# Mutating a minibinder against a Photobacterium STAS/SEC14 domain-containing protein

Target sequence: MLTMINLDIENAVAFSIDSKVTEDDMKRILLDAQAKTELHGKVVIFEQIENFDGIEFSALLEEVRYLFHAGISHVAKVAVVADKKWIEKIVKVEDKLFRKIDIKFFLPEEKDQAITFLKQQ

Starting binder: QKYDFAYFVLRDMIAFVIEKAEKNKGNEKVDKLAKKILEAIKKAVDYLEDDGDDDDLEKAMEKLEELLKKFAKQ

Co-folded model of the target and the binder:
């Protein structure tokens, strides 16, 4: 289940994931990212993971197909807030692969640091 | 320009591959295919970040879909 979060950051796409992300959830995120890119030029992402019940392969295929039909978003920074160590492993791989995005992992008790990180230029 | 948009999709691919590899520690087939997919993801990211040809990116994404289908069957 996806829940959109209102942060005090005008160009932030902020959401919480509990269990699985659906195709409709992904469309909501992408539409918000596109709208904020049009208004602000660049976006930052705050992703809070409450429970991660894996990604179903069928949902992943829907995301790949959607990629070819969606608009353009400009992501500068990503903060991932989660309490699972293996999610930090994923974030480390992402940060290594994406050379032009500043991606950081935060524990739930470090949420204020995550918000500060997203506000930094 | 497509780089910033593709982040969500490529990130979910990375998460899918790493989660399956963690659940199947010691399985040589899974580990080998996971490594191959991560290498293909890196190539797609490089096309995006280096403003590569859109046709080359499309081919890279088609290859990723093919590899992910094989991986899901493991």
């Amino acid at each position: 289940m996806l829940t959109m979060i209102n942060l005090d950051i005008e160009n932030a796409v902020a959401f919480s994931i509990d269990s699985k992300v659906t195709e409709d959830d992904m469309k909501r995120i992408l539409l918000d990212a596109q709208a904020k890119t049009e208004l602000h030029g660049k976006v930052v992402i705050f992703e809070q993971i409450e429970n991660f019940d894996g990604i179903e392969f069928s949902a992943l295929l829907e995301e790949v197909r959607y990629l070819f039909h969606a608009g353009i978003s400009h992501v500068a920074k990503v903060a991932v807030v989660a309490d699972k160590k293996w999610i930090e492993k994923i974030v480390k791989v992402e940060d290594k692969l994406f050379r032009k995005i500043d991606i950081k992992f935060f524990l739930p008790e470090e949420k204020d640091q995550a918000i500060t990180f997203l506000k930094q230029q | 320009q497509k780089y910033d948009f593709a982040y969500f999709v490529l990130r979910d691919m990375i998460a899918f591959v790493i989660e399956k590899a963690e659940k199947n520690k010691g399985n040589e087939k899974v580990d080998k295919l996971a490594k191959k997919i991560l290498e293909a993801i890196k190539k797609a990211v490089d096309y995006l970040e280096d403003d590569g040809d859109d046709d080359d990116l499309e081919k890279a994404m088609e290859k990723l879909e093919e590899l992910l289908k094989k991986f899901a069957k493991q």

Every structure here, and every gain, loss or tie in binding, is a computational estimate, not a measurement.

## I18W + V45W + E49Q

Our template, the best design so far, is the starting binder. Its I18 touches target I90 and V93, its V45 touches F98, and its E49 hydrogen-bonds to the backbone of R99 and K100 and pairs with R99's charge. How well should this variant bind?

Result: Probably less well. No reliable pose emerges, so any explanation is tentative: the tryptophans may crowd the interface, and glutamine gives up a salt bridge.

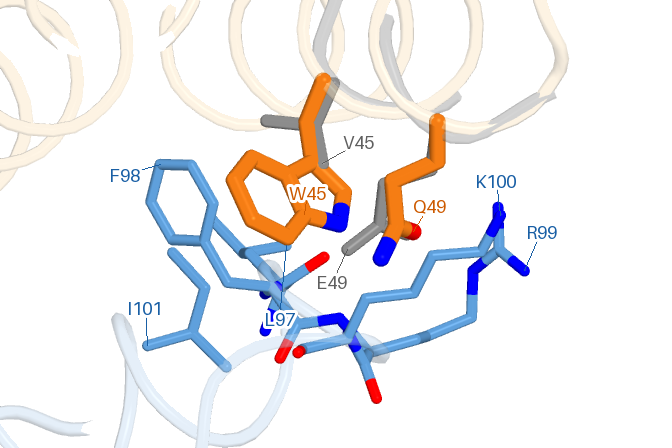
E49Q and V45W laid onto the template's pose near target L97 to I101, with old side chains gray, new ones orange and target residues blue. Each close-up shows one of several predicted models, with close polar atoms joined by dashes; the description keeps to bonds found in a majority of the models.

## V9R + D12V

Binder V9 rests on target E63 and V64, while binder D12 meets I55 and the like-charged E63. Does predicted binding go down?

Result: Yes, it goes down. The model cannot place the binder confidently. Arginine could pair with E63, but may be too long to fit.

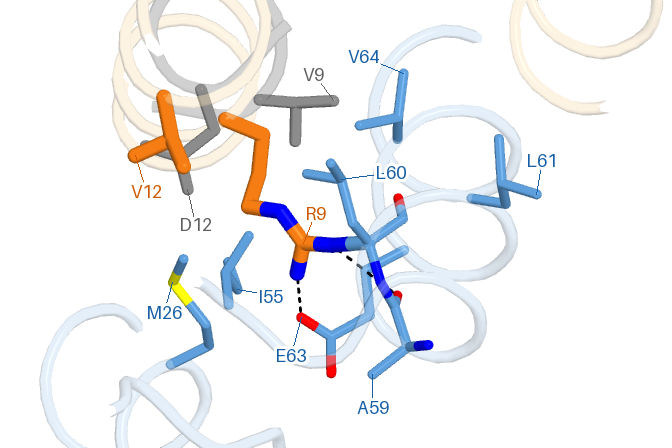
V9R and D12V near target I55, L60, E63 and V64.

## D4L + V9M

Binder D4 touches target S73 and hydrogen-bonds to H74; binder V9 lies against E63 and V64. Is the variant predicted to be stronger than the template?

Result: No, weaker. The pose is again uncertain. Leucine's side chain cannot hydrogen-bond, and methionine is another long residue at position 9, so either could be responsible.

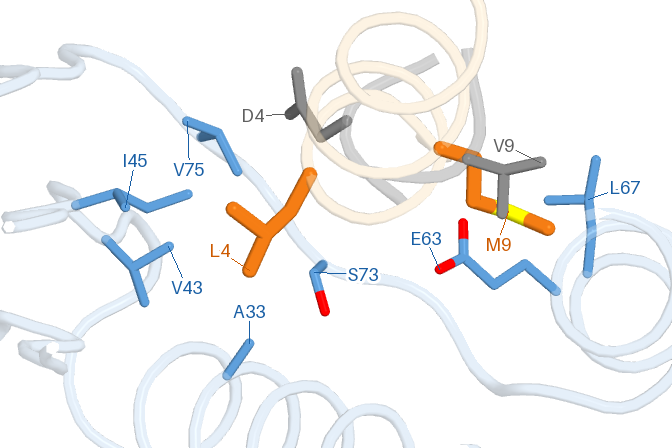
D4L and V9M laid onto the template's pose near target E63, L67, S73 and V75.

## V9P + E19H + K63N

On the first helix, binder V9 contacts target E63 and V64, and binder E19 contacts F52 and W86. The third helix's K63 has no lasting contact. Keep or toss?

Result: Keep; predicted binding improves, and this becomes the template. The binder shifts, with P9 on target E63 and L67, H19 adding G54, and N63 still making no stable contact. Compact proline and a histidine ring beside aromatics are both plausible contributors.

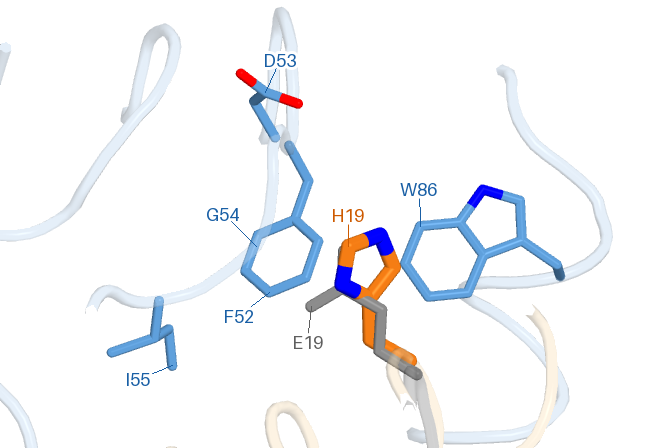
E19H near target F52, G54 and W86.

## A6I + I18E

Binder A6 only grazes target L67 and A70 to I72, while binder I18 sits on I90 and V93. Is computed binding better, or not?

Result: It is worse. Binder I6 finds no consistent partner, and E18 retains only target I90. A charge probably suits this hydrophobic patch poorly.

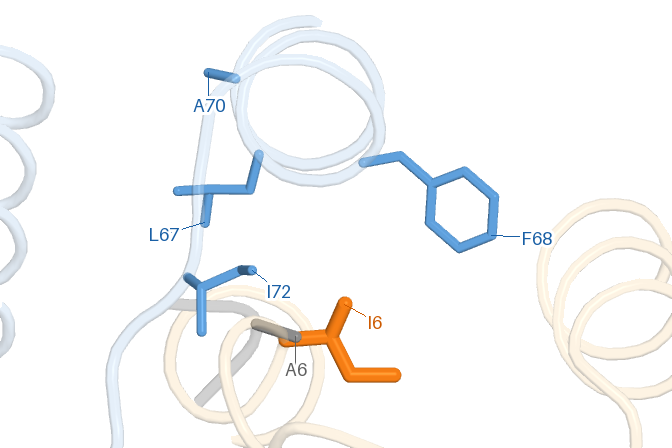
A6I near target L67, F68, A70 and I72.

## A15Y + A72N

In the template, binder A15 touches target I90 and binder A72 touches F57. Should the pair weaken or strengthen the grip?

Result: It strengthens the predicted grip, and both mutations carry forward. Binder Y15 reaches target I49, F52 and I90 and hydrogen-bonds to E47, while N72 stays on F57. Tyrosine likely fills space that alanine leaves empty, though its effect is not isolated.

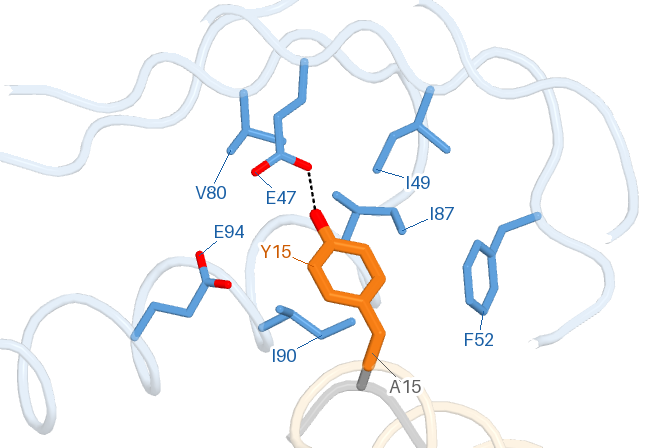
A15Y near target E47, I49, F52 and I90.

## D4S + E58R

Binder D4 now just brushes target Q34, H69 to G71 and H74, and binder E58 brushes F68. How well should this variant bind?

Result: Probably about as well as before, so the template stays. Binder S4 remains peripheral, and R58 settles on target F68. Neither charge seems important in this pose.

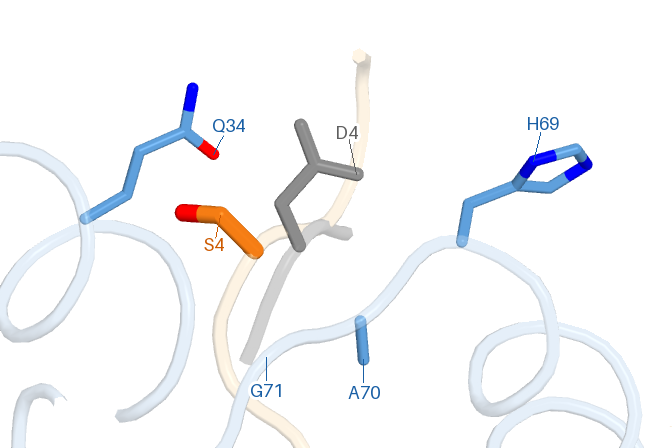
D4S near target Q34, H69, A70 and G71.

## A6V + Y15F + K69R

Binder A6 touches target A70 and makes a backbone hydrogen bond with G71. Binder Y15 hydrogen-bonds to E47 amid I49, F52 and I90, and binder K69 lies on F57 and L61. Does predicted binding fall?

Result: Yes, it falls. Binder F15 keeps the packing without the hydrogen bond, V6 moves to target L67, G71 and I72, and R69 loses L61. The missing hydroxyl may matter, but so may a branched residue at position 6.

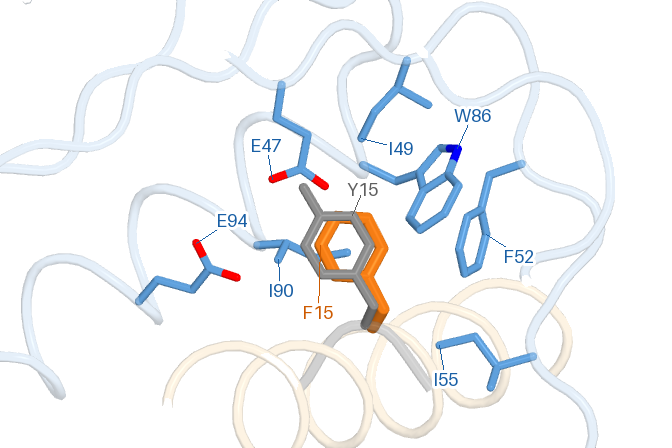
Y15F near target E47, I49, F52 and I90.

## F5L + L68V

Binder F5 nestles against target A33, V43 and V75, and binder L68 covers F57 and L60. Is this a stronger binder in the model?

Result: No, weaker. Binder L5 moves to target A70 and S73, and V68 no longer reaches L60. Shrinking both side chains probably leaves hydrophobic surface uncovered.

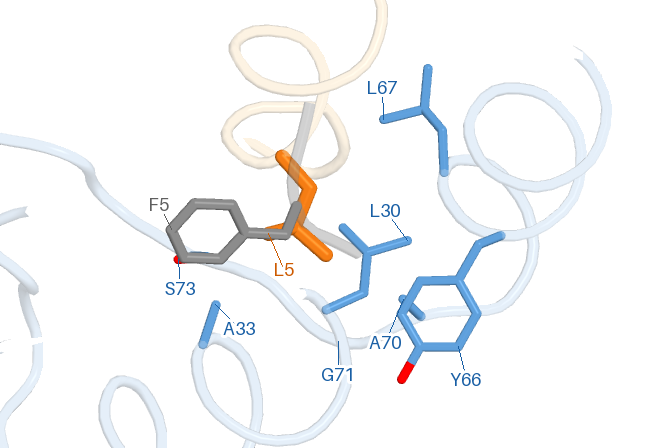
F5L near target A33, A70 and S73.

## Y7K + V45W

Binder Y7 lies among target I45, V75, V78, F98 and I101. Binder V45, on the second helix, also touches F98. Keep or toss?

Result: Either; predicted binding is level, and the template stays. The pose shifts and binder K7 loses stable contact, but W45 covers target F98 and I101, and binder F8 gains V75 and V78. These neighbours may compensate for the missing tyrosine.

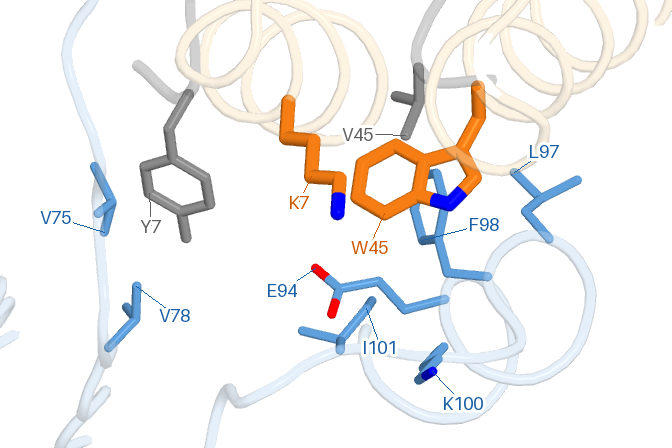
Y7K and V45W near target V75, V78, F98 and I101.

## Y7W + I18Y + E22K

Binder Y7 occupies that same hydrophobic cluster, binder I18 meets target I90 and V93, and binder E22 meets W86. Is expected binding better, or not?

Result: It is worse. Binder W7 loses target V75, Y18 trades V93 for W86, and K22 scarcely reaches W86. The larger rings may fit less snugly.

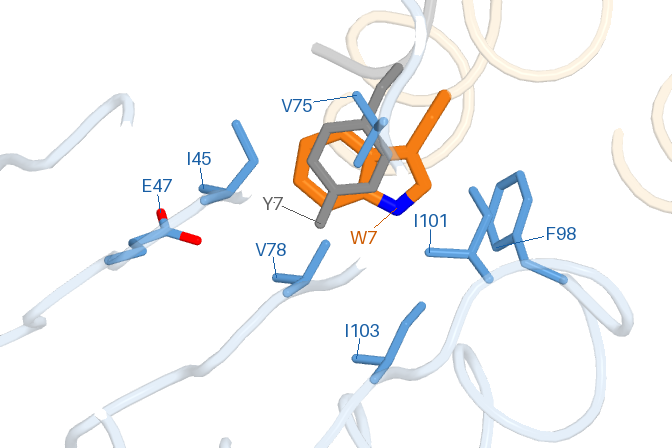
Y7W near target I45, V75, V78, F98 and I101.

## F5L + R11H + D50E

Binder F5 contacts target A33, V43 and V75. Binder R11 and D50 form salt bridges with target E47 and R99, respectively. Should the grip weaken or strengthen?

Result: Neither; the predicted grip is essentially unchanged, as is the template. Binder L5 makes only glancing contact, H11 hydrogen-bonds to target E47 and E94, and E50 keeps its bridge. Since F5L is tolerated here, L68V looks the likelier cause of the earlier drop.

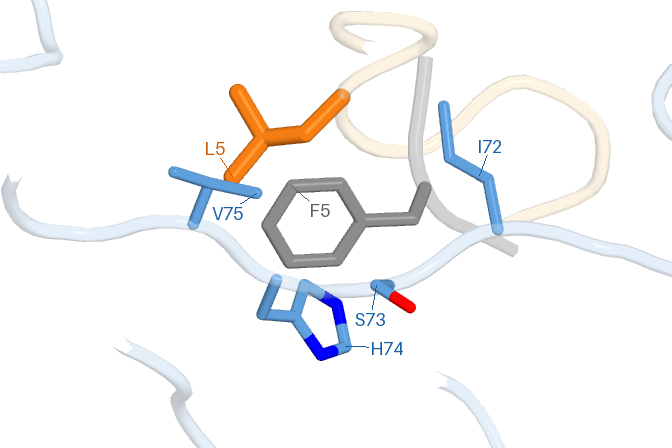
F5L near target I72 to V75, with the old binder laid onto the new pose.

## Y7E + M13Q

Binder Y7 faces the cluster around target F98, and binder M13 rests on L60 and V64. How well should this variant bind?

Result: Probably far less well. No trustworthy pose is found. Two hydrophobic contacts turn polar at once and, unlike with Y7K, no added tryptophan can compensate. The glutamate may also repel target E47 and E94.

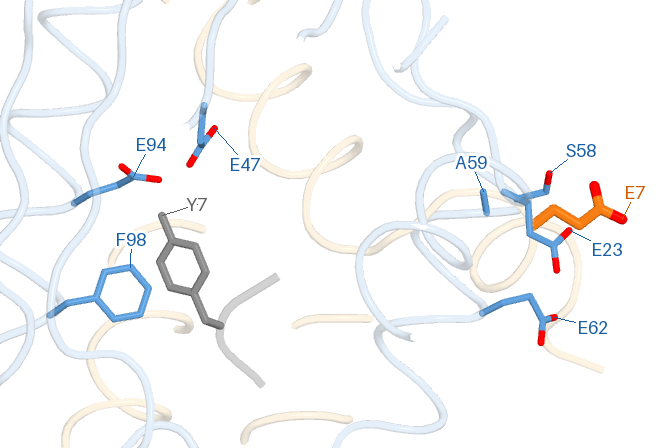
Y7E laid onto the template's pose, with target residues including E47, E94 and F98.

## L68E + N72M

On the third helix, binder L68 touches target F57 and L60, and binder N72 touches F57. Does computed binding decline?

Result: Yes, it declines. Both new residues contact target F57, but E68 loses L60. Methionine apparently cannot offset a charge placed on this greasy surface.

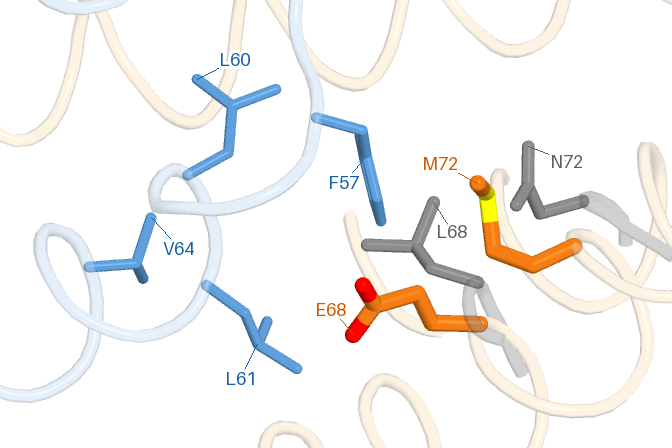
L68E and N72M near target F57, L60, L61 and V64.

## D4S + F8S

Binder D4 lightly contacts the target around H74, while binder F8 presses on target F15, I29, L30 and I45. Is the variant predicted to be stronger?

Result: Yes, stronger, and it becomes the template. The binder repositions: S4 hydrogen-bonds to the backbone of target S73 and V75, S8 hydrogen-bonds to E63, and binder Y3 gains L67 and F68. Because D4S with E58R was neutral, removing the ring at position 8 may be what permits this fit.

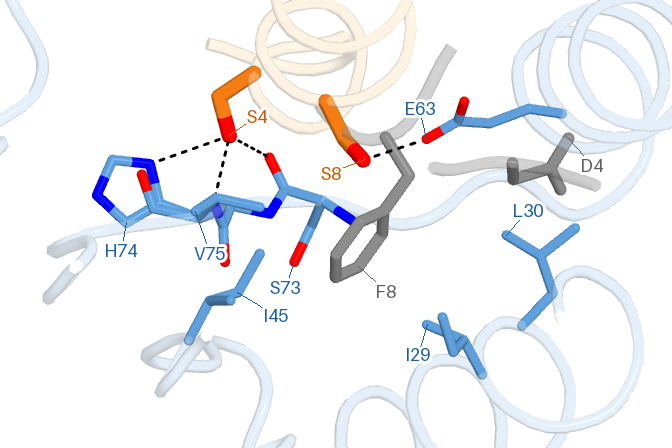
F8S and D4S near target L30, I45, E63, S73 and V75.

## F5I + E65R

Binder F5 now sits among target L30, Y66, L67 and V75, and binder E65 touches L61. Keep or toss?

Result: Toss; predicted binding worsens. Binder I5 keeps target L67 and gains a backbone hydrogen bond with S73, but loses its other three partners. Binder R65 stays on L61. In this pose, the pocket probably favors the ring.

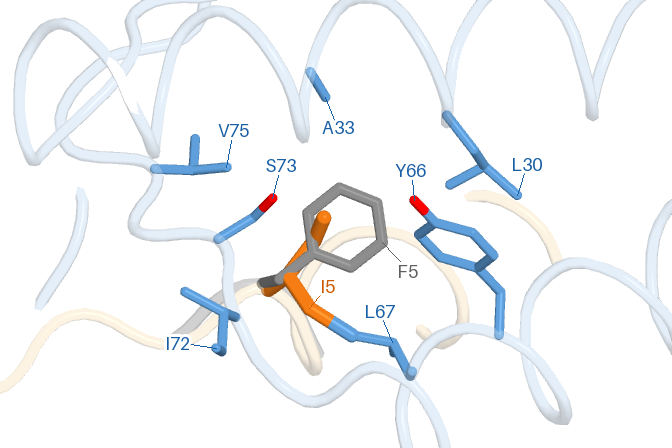
F5I near target L30, Y66, L67, S73 and V75.

## Y3W + I18Y + L68A

Binder Y3, just before the first helix, lies on target L67 and F68. Binder I18 touches I90, and binder L68 touches F57. Is modelled binding better, or not?

Result: It is much worse. The pose shifts, binder W3 adds target H69, Y18 adds W86, and A68 stays on F57. These contacts do not explain so large a drop, although every variant altering position 18 or 68 fares worse.

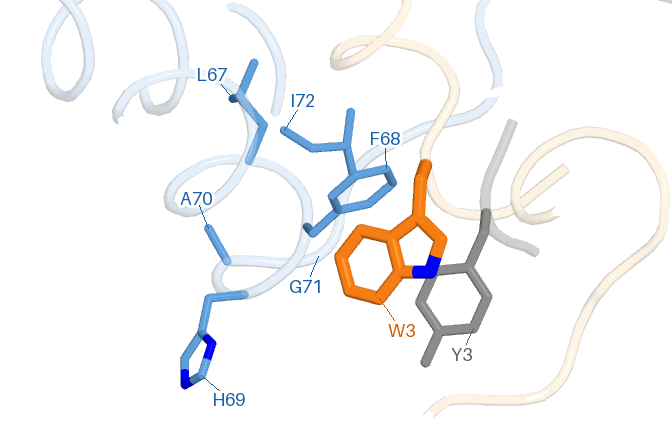
Y3W near target L67, F68 and H69.

## P9A + Y15E + K23R

Binder P9 touches target E63, binder Y15 rests on F52, W86 and I90, and binder K23 skims D53. Should the grip weaken or strengthen?

Result: Neither; it is predicted to hold level, and the template stays. Binder A9 and R23 keep the same partners. Binder E15 retains target F52 and W86 but sits near the like-charged E47 and E94, a tolerance the contacts do not explain.

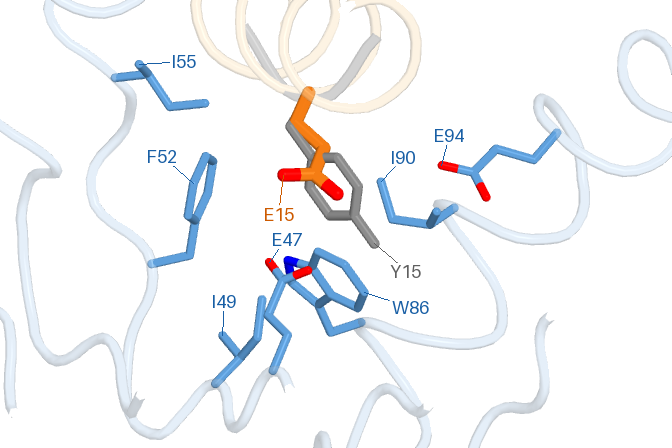
Y15E near target E47, F52, W86, I90 and E94.

## What this target wants

The best design carries D4S + F8S + V9P + A15Y + E19H + K63N + A72N and is predicted to bind far better than the start, in a confidently modelled pose.

Final binder: QKYSFAYSPLRDMIYFVIHKAEKNKGNEKVDKLAKKILEAIKKAVDYLEDDGDDDDLEKAMENLEELLKKFNKQ

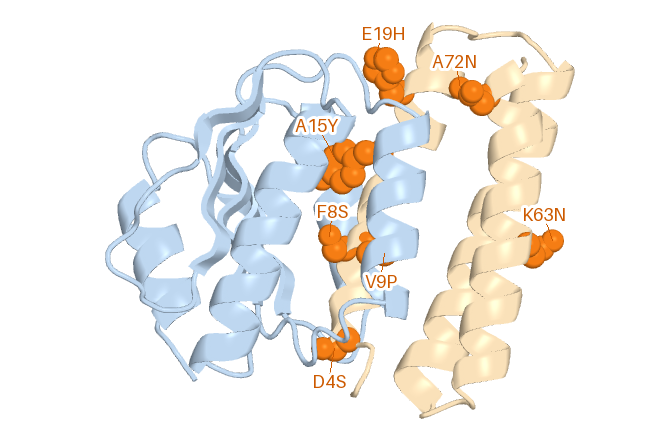
The final complex, with the target pale blue, the binder pale orange and the mutated side chains as orange spheres.

Since mutations come in groups, advice on single positions is inference. The binder's first helix carries most of the interface. There the predictions favor small residues at 4, 6, 8 and 9, with serines hydrogen-bonding to the target's S73 and V75 backbone and to E63. They favor aromatics at 5, against target Y66 and L67, and at 7, against F98 and I101, though lysine at 7 is tolerated alongside W45. Binder Y15 and H19 suit target F52, but the tyrosine appears replaceable in the final pose.

The best design also keeps binder R11 paired with target E47 and E94, binder E49 on the backbone of R99 and K100, and binder F16 and L68 against F57.

The predictions discourage branched residues at binder position 6, long ones at 9, aromatics or glutamate in place of I18, shrinking or charging L68, and making 7 and 13 polar together.